Scientist: An aspartate stands out on one strand of the target, a PaaI family thioesterase from Actinomycetes, with the starting nanobody's CDR2 loop gathered around it.

The target sequence is MSGFIDHIGIDGSGEHQTLRTDERHRNASGGVQGGVIATLMDTAMGRAVSEGLDEGRVAMTLQLSISYLNRAEVGDVLTGIGRVRKRSKEITFVDADVVNQDGVEVAHGTATFTSTQPR

The starting nanobody is QVQLQESGGGLVQAGGSLRLSCAASGRSISDYSMAWFRQTPGKEREFVAAITASLQSPLYADSVKGRLTISRGNAKNTVSLQMNVLKPDDTAVYYCAAYGTDYFDGVTYWGQGTQVTVSS

This is the structural model for those sequences.
Amino acid sequence: MSGFIDHIGIDGSGEHQTLRTDERHRNASGGVQGGVIATLMDTAMGRAVSEGLDEGRVAMTLQLSISYLNRAEVGDVLTGIGRVRKRSKEITFVDADVVNQDGVEVAHGTATFTSTQPR
Amino acid sequence: QVQLQESGGGLVQAGGSLRLSCAASGRSISDYSMAWFRQTPGKEREFVAAITASLQSPLYADSVKGRLTISRGNAKNTVSLQMNVLKPDDTAVYYCAAYGTDYFDGVTYWGQGTQVTVSS
Repeated sequence: MSGFIDHIGIDGSGEHQTLRTDERHRNASGGVQGGVIATLMDTAMGRAVSEGLDEGRVAMTLQLSISYLNRAEVGDVLTGIGRVRKRSKEITFVDADVVNQDGVEVAHGTATFTSTQPR
Repeated sequence: QVQLQESGGGLVQAGGSLRLSCAASGRSISDYSMAWFRQTPGKEREFVAAITASLQSPLYADSVKGRLTISRGNAKNTVSLQMNVLKPDDTAVYYCAAYGTDYFDGVTYWGQGTQVTVSS
């Protein structure tokens, strides 16, 4: 189990990565901390990349860019939805949406990933 | 400002199919994440399905997965809900929604609703 992912509370057991937000995720302005949303997005992207990797390899984020489109409120259930755009030899290009329980798009992002053998 | 009008509702026997359509005017739907909700009398409006503006990612309520499909018709400025293997529990007024993207003051635009009735 990942210590940080478990600490944040991201549930990966279903079709998509989800997070039931609570007071742990509150930012100074009262909404959901942007870093929490970024963590959910990165985890969803990594899952999408990992589904195409050879056994024993792990996905690693190289670059992540996020646009925060609508405010998330504490209490929202957020879903991260990653989609591989292109795989090349060393680099996988990935997109993702984060949506709330009503289908409101909270954030959209793009990323590049690579893979490696665990040390 | 976008205006939404649903159509395609009606009476259908259990196991049957319907296709709901939501026509938009005023603005292009390509700019909006779109959703379908449903409501039965005396209950809260329930999320059914959504499709994001950015990636066209569909999201479904667990109760409808595998039976309902949301899609966009950009050329006709519509969003559709294909409803298969309908159950009496699917009986409700179905509403289309469009979500604005103002970070703090996002407005939700609602249609008037279309009745779906599934007989046993």

Colleague: That is target Asp97, numbering sequentially along each chain rather than by an antibody scheme. Every structure and every gain or loss here is a computed estimate, not a measurement. Each step makes substitutions in the parent, the best nanobody so far.

Scientist: What comes of leucine 55 to isoleucine, proline 58 to methionine and tyrosine 103 to histidine?

Colleague: They are predicted to weaken binding greatly. In CDR2, Leu55 lies against target Arg83, Asp95 through Asp97, and His108, while Pro58 only grazes the target. In CDR3, Tyr103 rests along target Tyr68 through Arg71. The variant has no reliable pose, so the cause is uncertain.

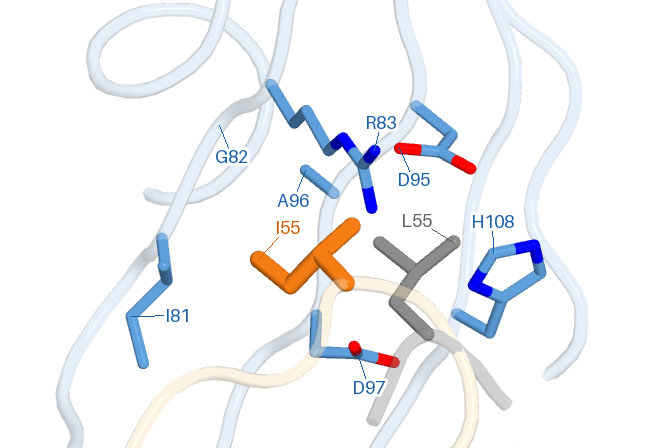
Leucine 55 to isoleucine near target Arg83, Asp97 and His108, with the old side chain gray, the new one orange and target residues blue. The close-ups each come from a single predicted structure, whose polar contacts are dashed; the text follows the consensus of the predictions, so the two can differ.

Scientist: And proline 58 to threonine, aspartate 102 to glycine and phenylalanine 104 to proline?

Colleague: These are expected to help, and the variant becomes the parent. All three old residues only brush the target. Thr58 skims target His16 and Ile81, while Gly102 and Pro104 make no lasting contact, and Tyr103 loses its hold. The contacts don't explain the gain, though glycine and proline may reshape CDR3.

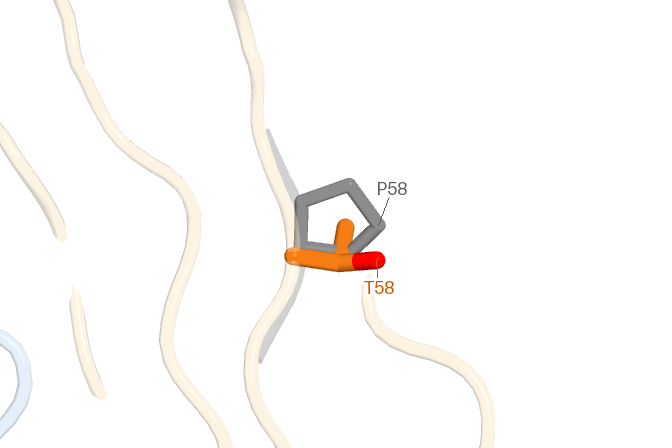
Proline 58 to threonine, with no target residue close enough to draw.

Scientist: How about serine 33 to histidine, leucine 59 to tyrosine and proline 104 to leucine?

Colleague: Binding is predicted to weaken sharply, with no dependable pose. Ser33 in CDR1 hydrogen-bonds to target Glu105, Leu59 in CDR2 leans on target Thr79, and Pro104 has no steady partner. Rings at 33 and 59 may be too bulky.

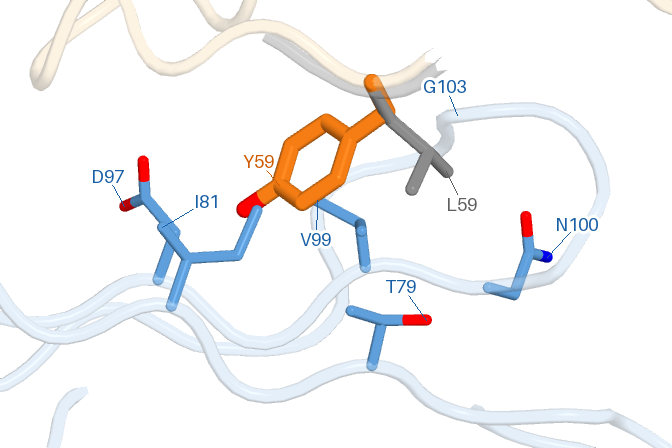
Leucine 59 to tyrosine, laid onto the parent's pose near target Thr79, Ile81 and Val99.

Scientist: What about threonine 52 to glutamine, serine 54 to valine and glycine 102 to leucine?

Colleague: That set is expected to hurt badly, and its placement is uncertain. Thr52 hydrogen-bonds to target Asp97, and Ser54 to target Glu105. Short hydroxyl side chains suit these carboxylates; glutamine may overreach, and valine has no hydroxyl. Gly102 has no stable contact to lose.

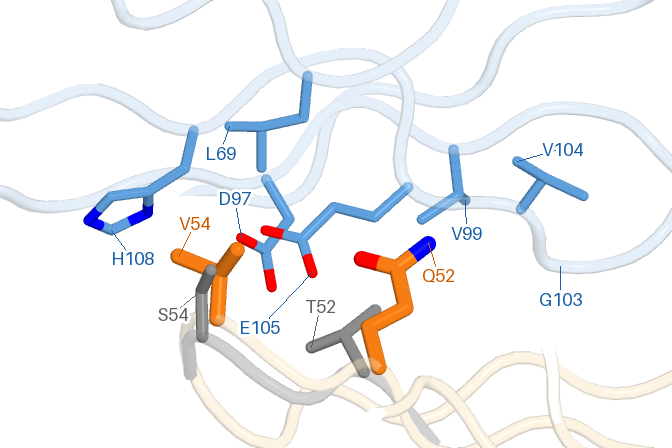
Serine 54 to valine and threonine 52 to glutamine, overlaid on the parent's pose near target Asp97, Glu105 and His108.

Scientist: Within CDR3, what of tyrosine 99 to glycine, tyrosine 103 to serine and proline 104 to glutamate?

Colleague: They are predicted to impair binding severely, leaving no clear pose. Only Tyr99 has steady contacts in the parent: it hydrogen-bonds to the backbone of target Asp102 and covers target Gly103 and Val104. Glycine offers neither a side-chain donor nor that surface, a plausible cause.

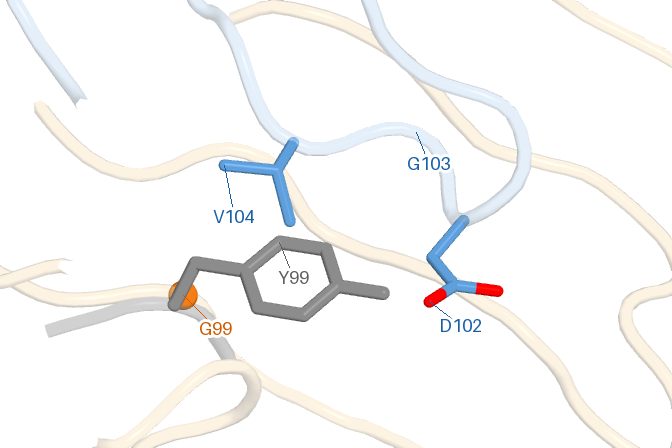
Tyrosine 99 to glycine on the parent's pose, beside target Asp102, Gly103 and Val104.

Scientist: Suppose it is tyrosine 99 to glutamine, with leucine 59 to lysine and glycine 102 to leucine?

Colleague: A large predicted weakening follows, without a trustworthy pose. Glutamine can donate a hydrogen bond but lacks a ring to lay on the target loop. Lysine also puts a charge where Leu59 meets target Thr79, and leucine restricts the backbone at 102. Any could matter.

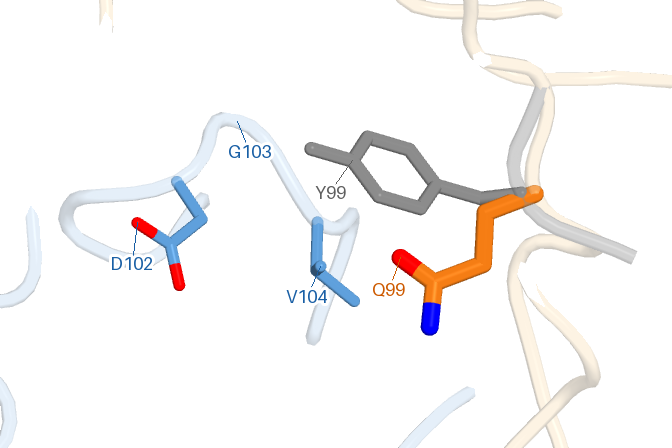
Tyrosine 99 to glutamine on the parent's pose, beside target Asp102, Gly103 and Val104.

Scientist: And leucine 55 to isoleucine, leucine 59 to glutamate and tyrosine 99 to arginine?

Colleague: Together they are expected to hurt greatly, and the complex is poorly defined. Isoleucine branches near the backbone, which might disturb the backbone hydrogen bond from position 55 to target Arg83. The other two put charges on surfaces that uncharged side chains cover in the parent.

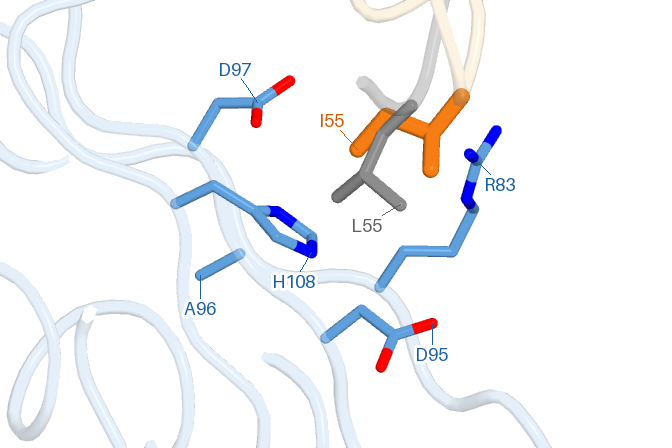
Leucine 55 to isoleucine, superposed on the parent's pose near target Arg83, Asp97 and His108.

Scientist: What happens with serine 33 to alanine, serine 57 to aspartate and aspartate 105 to glutamine?

Colleague: These are predicted to weaken binding substantially, and no convincing pose emerges. Ser57 in CDR2 hydrogen-bonds to target Asp97, which would probably repel another aspartate. Alanine drops the hydroxyl that meets target Glu105, and glutamine cannot keep the salt bridge from CDR3's Asp105 to target Arg71.

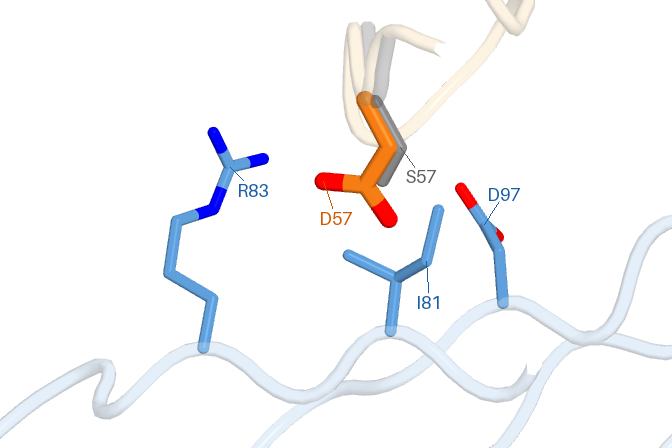
Serine 57 to aspartate, laid onto the parent's pose near target Ile81, Arg83 and Asp97.

Scientist: How do alanine 50 to tyrosine, leucine 59 to arginine and aspartate 105 to phenylalanine fare?

Colleague: The prediction is heavily impaired binding, with the pose unresolved. Ala50 in CDR2 sits against target Gly103, where a ring may not fit. Arginine changes the surface facing target Thr79, and phenylalanine removes the charge paired with target Arg71.

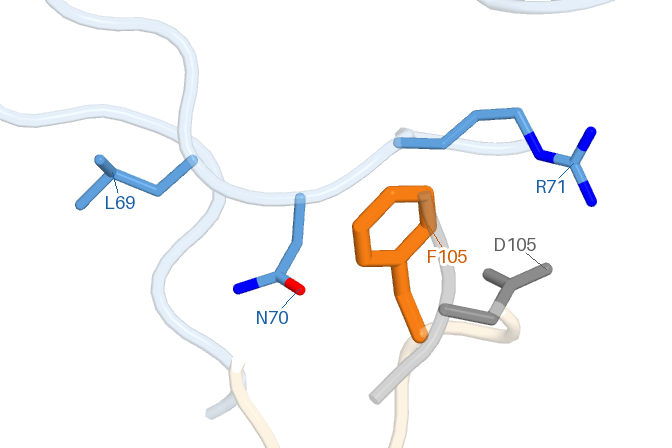
Aspartate 105 to phenylalanine on the parent's pose, near target Leu69, Asn70 and Arg71.

Scientist: What about leucine 55 to glutamine, leucine 59 to phenylalanine and tyrosine 99 to phenylalanine?

Colleague: They are expected to hurt a great deal, with no settled pose. Phe99 keeps a ring but loses the hydroxyl that can bond to the backbone of target Asp102. Glutamine makes the contact with target Ala96 and His108 polar, and Phe59 adds bulk, so blame stays unassigned.

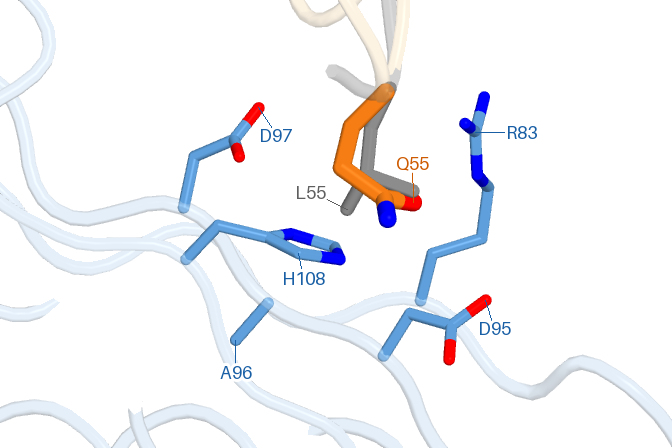
Leucine 55 to glutamine, overlaid on the parent's pose near target Ala96, Asp97 and His108.

Scientist: And methionine 34 to valine, glutamine 56 to asparagine and tyrosine 103 to methionine?

Colleague: This step is predicted to improve binding and supplies the new parent. Position 34 in CDR1 has no steady contact either way, and shortening 56 in CDR2 loses a faint touch on target Arg83. Met103 settles against target Asn70, where Tyr103 has no firm contact. Its flexibility may help, though no variant isolates it.

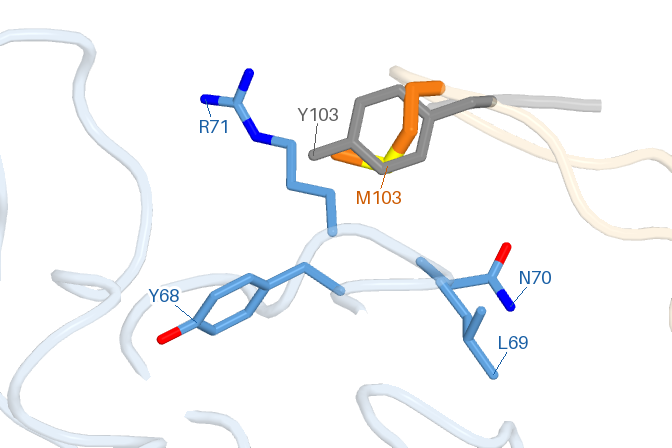
Tyrosine 103 to methionine beside target Tyr68, Leu69, Asn70 and Arg71.

Scientist: What of glycine 100 to arginine, glycine 102 to arginine and methionine 103 to phenylalanine?

Colleague: Binding is predicted to weaken markedly. Both glycines skim target Asn70; Arg100 loses that touch, and Arg102 gains nothing. Phe103 gives up methionine's contact with target Asn70, and Tyr99 slips off target Gly103. Bulky, charged residues may keep CDR3 from settling near target Arg71, itself positive.

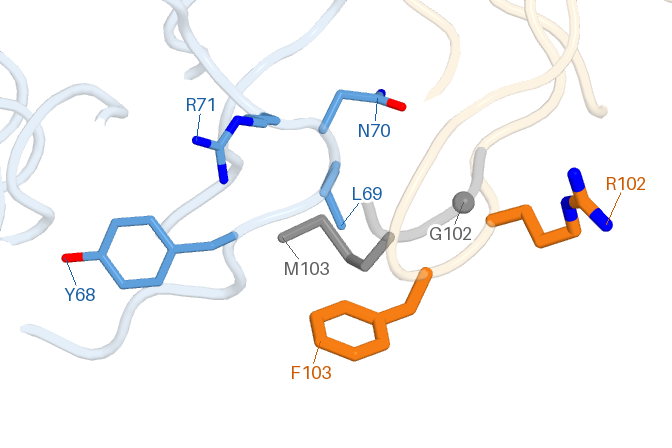
Methionine 103 to phenylalanine and glycine 102 to arginine near target Leu69, Asn70 and Arg71.

Scientist: How about threonine 52 to asparagine, alanine 53 to leucine and methionine 103 to isoleucine?

Colleague: Expect them to hurt considerably; the predicted placement is unreliable. Asparagine may miss the geometry of Thr52's bond to target Asp97. Leucine may crowd target Glu105, which Ala53 just reaches, and isoleucine may fit target Asn70 less well than methionine.

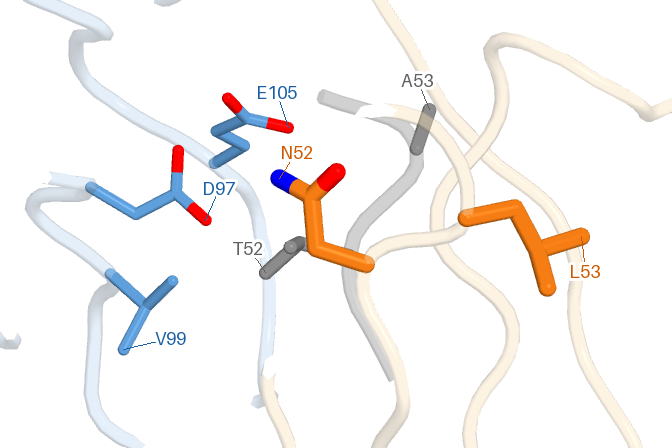
Threonine 52 to asparagine and alanine 53 to leucine on the parent's pose, near target Asp97, Val99 and Glu105.

Scientist: Within CDR2, what about alanine 53 to threonine, serine 54 to asparagine and serine 57 to glutamate?

Colleague: All together, they are predicted to impair binding steeply, with no credible pose. Each enlarges a small residue facing a carboxylate: target Glu105 for 53 and 54, target Asp97 for 57. Glutamate also brings a like charge, so crowding and repulsion are both plausible.

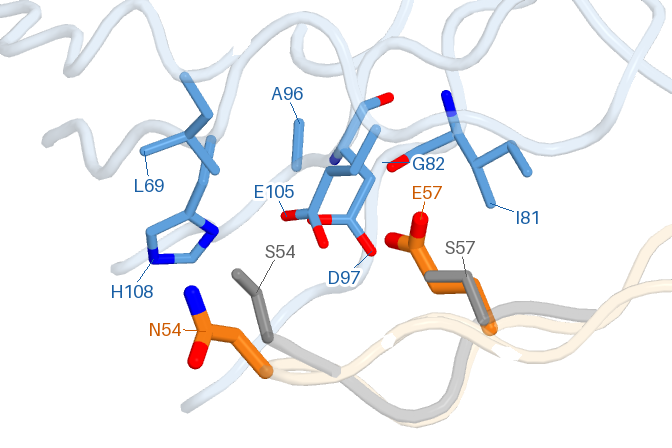
Serine 57 to glutamate and serine 54 to asparagine on the parent's pose, near target Asp97, Glu105 and His108.

Scientist: And serine 33 to glutamate, serine 54 to threonine and leucine 59 to isoleucine?

Colleague: A large loss of binding is predicted, and the pose is doubtful. Glutamate replaces a hydrogen-bond partner of target Glu105 with a like charge. Thr54 keeps a hydroxyl, but its methyl may crowd target His108. Leu59 makes only glancing contacts in this parent.

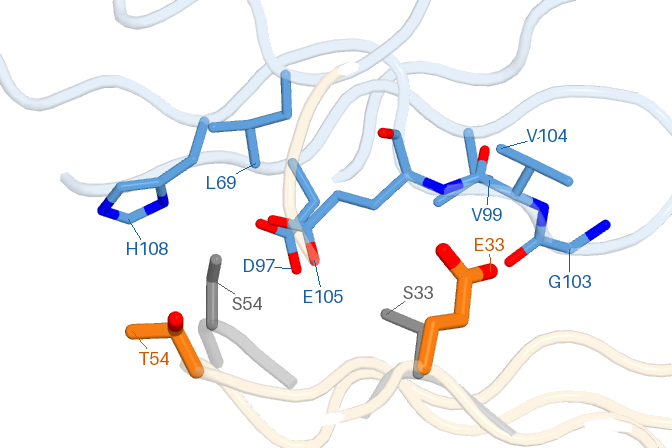
Serine 54 to threonine and serine 33 to glutamate on the parent's pose, near target Gly103, Glu105 and His108.

Scientist: What comes of leucine 55 to phenylalanine and tyrosine 99 to histidine?

Colleague: The pair is predicted to strengthen binding and is kept. Phe55 retains the backbone bond to target Arg83 and covers the same patch. His99 still bonds to the backbone of target Asp102 and rests on target Gly103 and Val104. Hydrogen bonds appear from Ala53's backbone to target Glu105, Ser54 to target His108, and Gly100's backbone to target Asn70. Both loops may seat better, though neither substitution earns the credit alone.

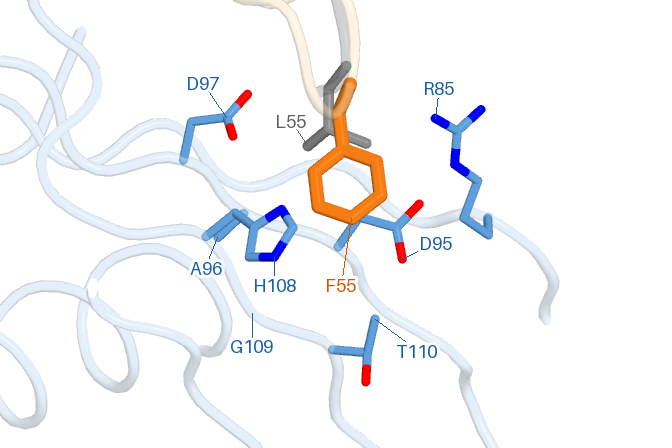
Leucine 55 to phenylalanine near target Arg85, Asp95, Ala96, Asp97 and His108.

Scientist: Which design is best overall?

Colleague: That one, carrying Val34, Phe55, Asn56, Thr58, His99, Gly102, Met103 and Pro104. Its predicted binding is far stronger than the start's, and its modelled interface is confident.

Its sequence is QVQLQESGGGLVQAGGSLRLSCAASGRSISDYSVAWFRQTPGKEREFVAAITASFNSTLYADSVKGRLTISRGNAKNTVSLQMNVLKPDDTAVYYCAAHGTGMPDGVTYWGQGTQVTVSS

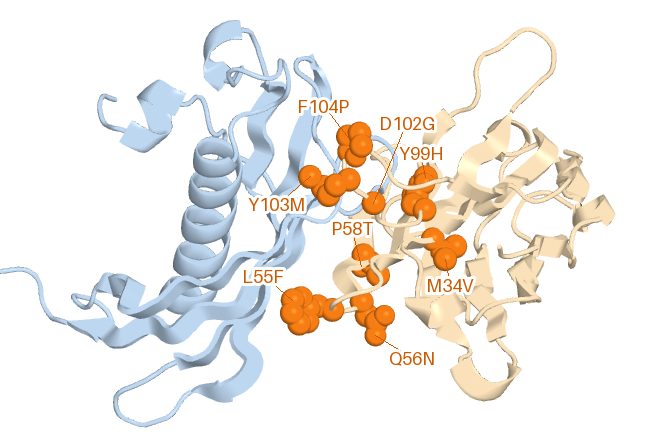
The final complex, target pale blue and binder pale orange, with side chains that differ from the start as orange spheres.

Scientist: So what does this target want from a binder?

Colleague: The predictions favor small hydroxyl residues in CDR2: Thr52 and Ser57 for target Asp97, and Ser54 for target Glu105 and His108. Position 55 suits leucine or phenylalanine, lying across the target's strands. Position 99 suits a ring that donates a hydrogen bond, histidine or tyrosine. Further along CDR3, Gly100, Gly102 and Pro104 make backbone hydrogen bonds with target Leu69 through Arg71, with Met103 against target Asn70. In the framework, Phe37 and Phe47 rest on target Asp102, and Lys65 pairs with target Glu15.

Because substitutions come in groups, the cautions are inferences. The predictions favor avoiding acids at binder positions 33 and 57, extra bulk at 50 and 52 through 54, and large side chains in place of the CDR3 glycines.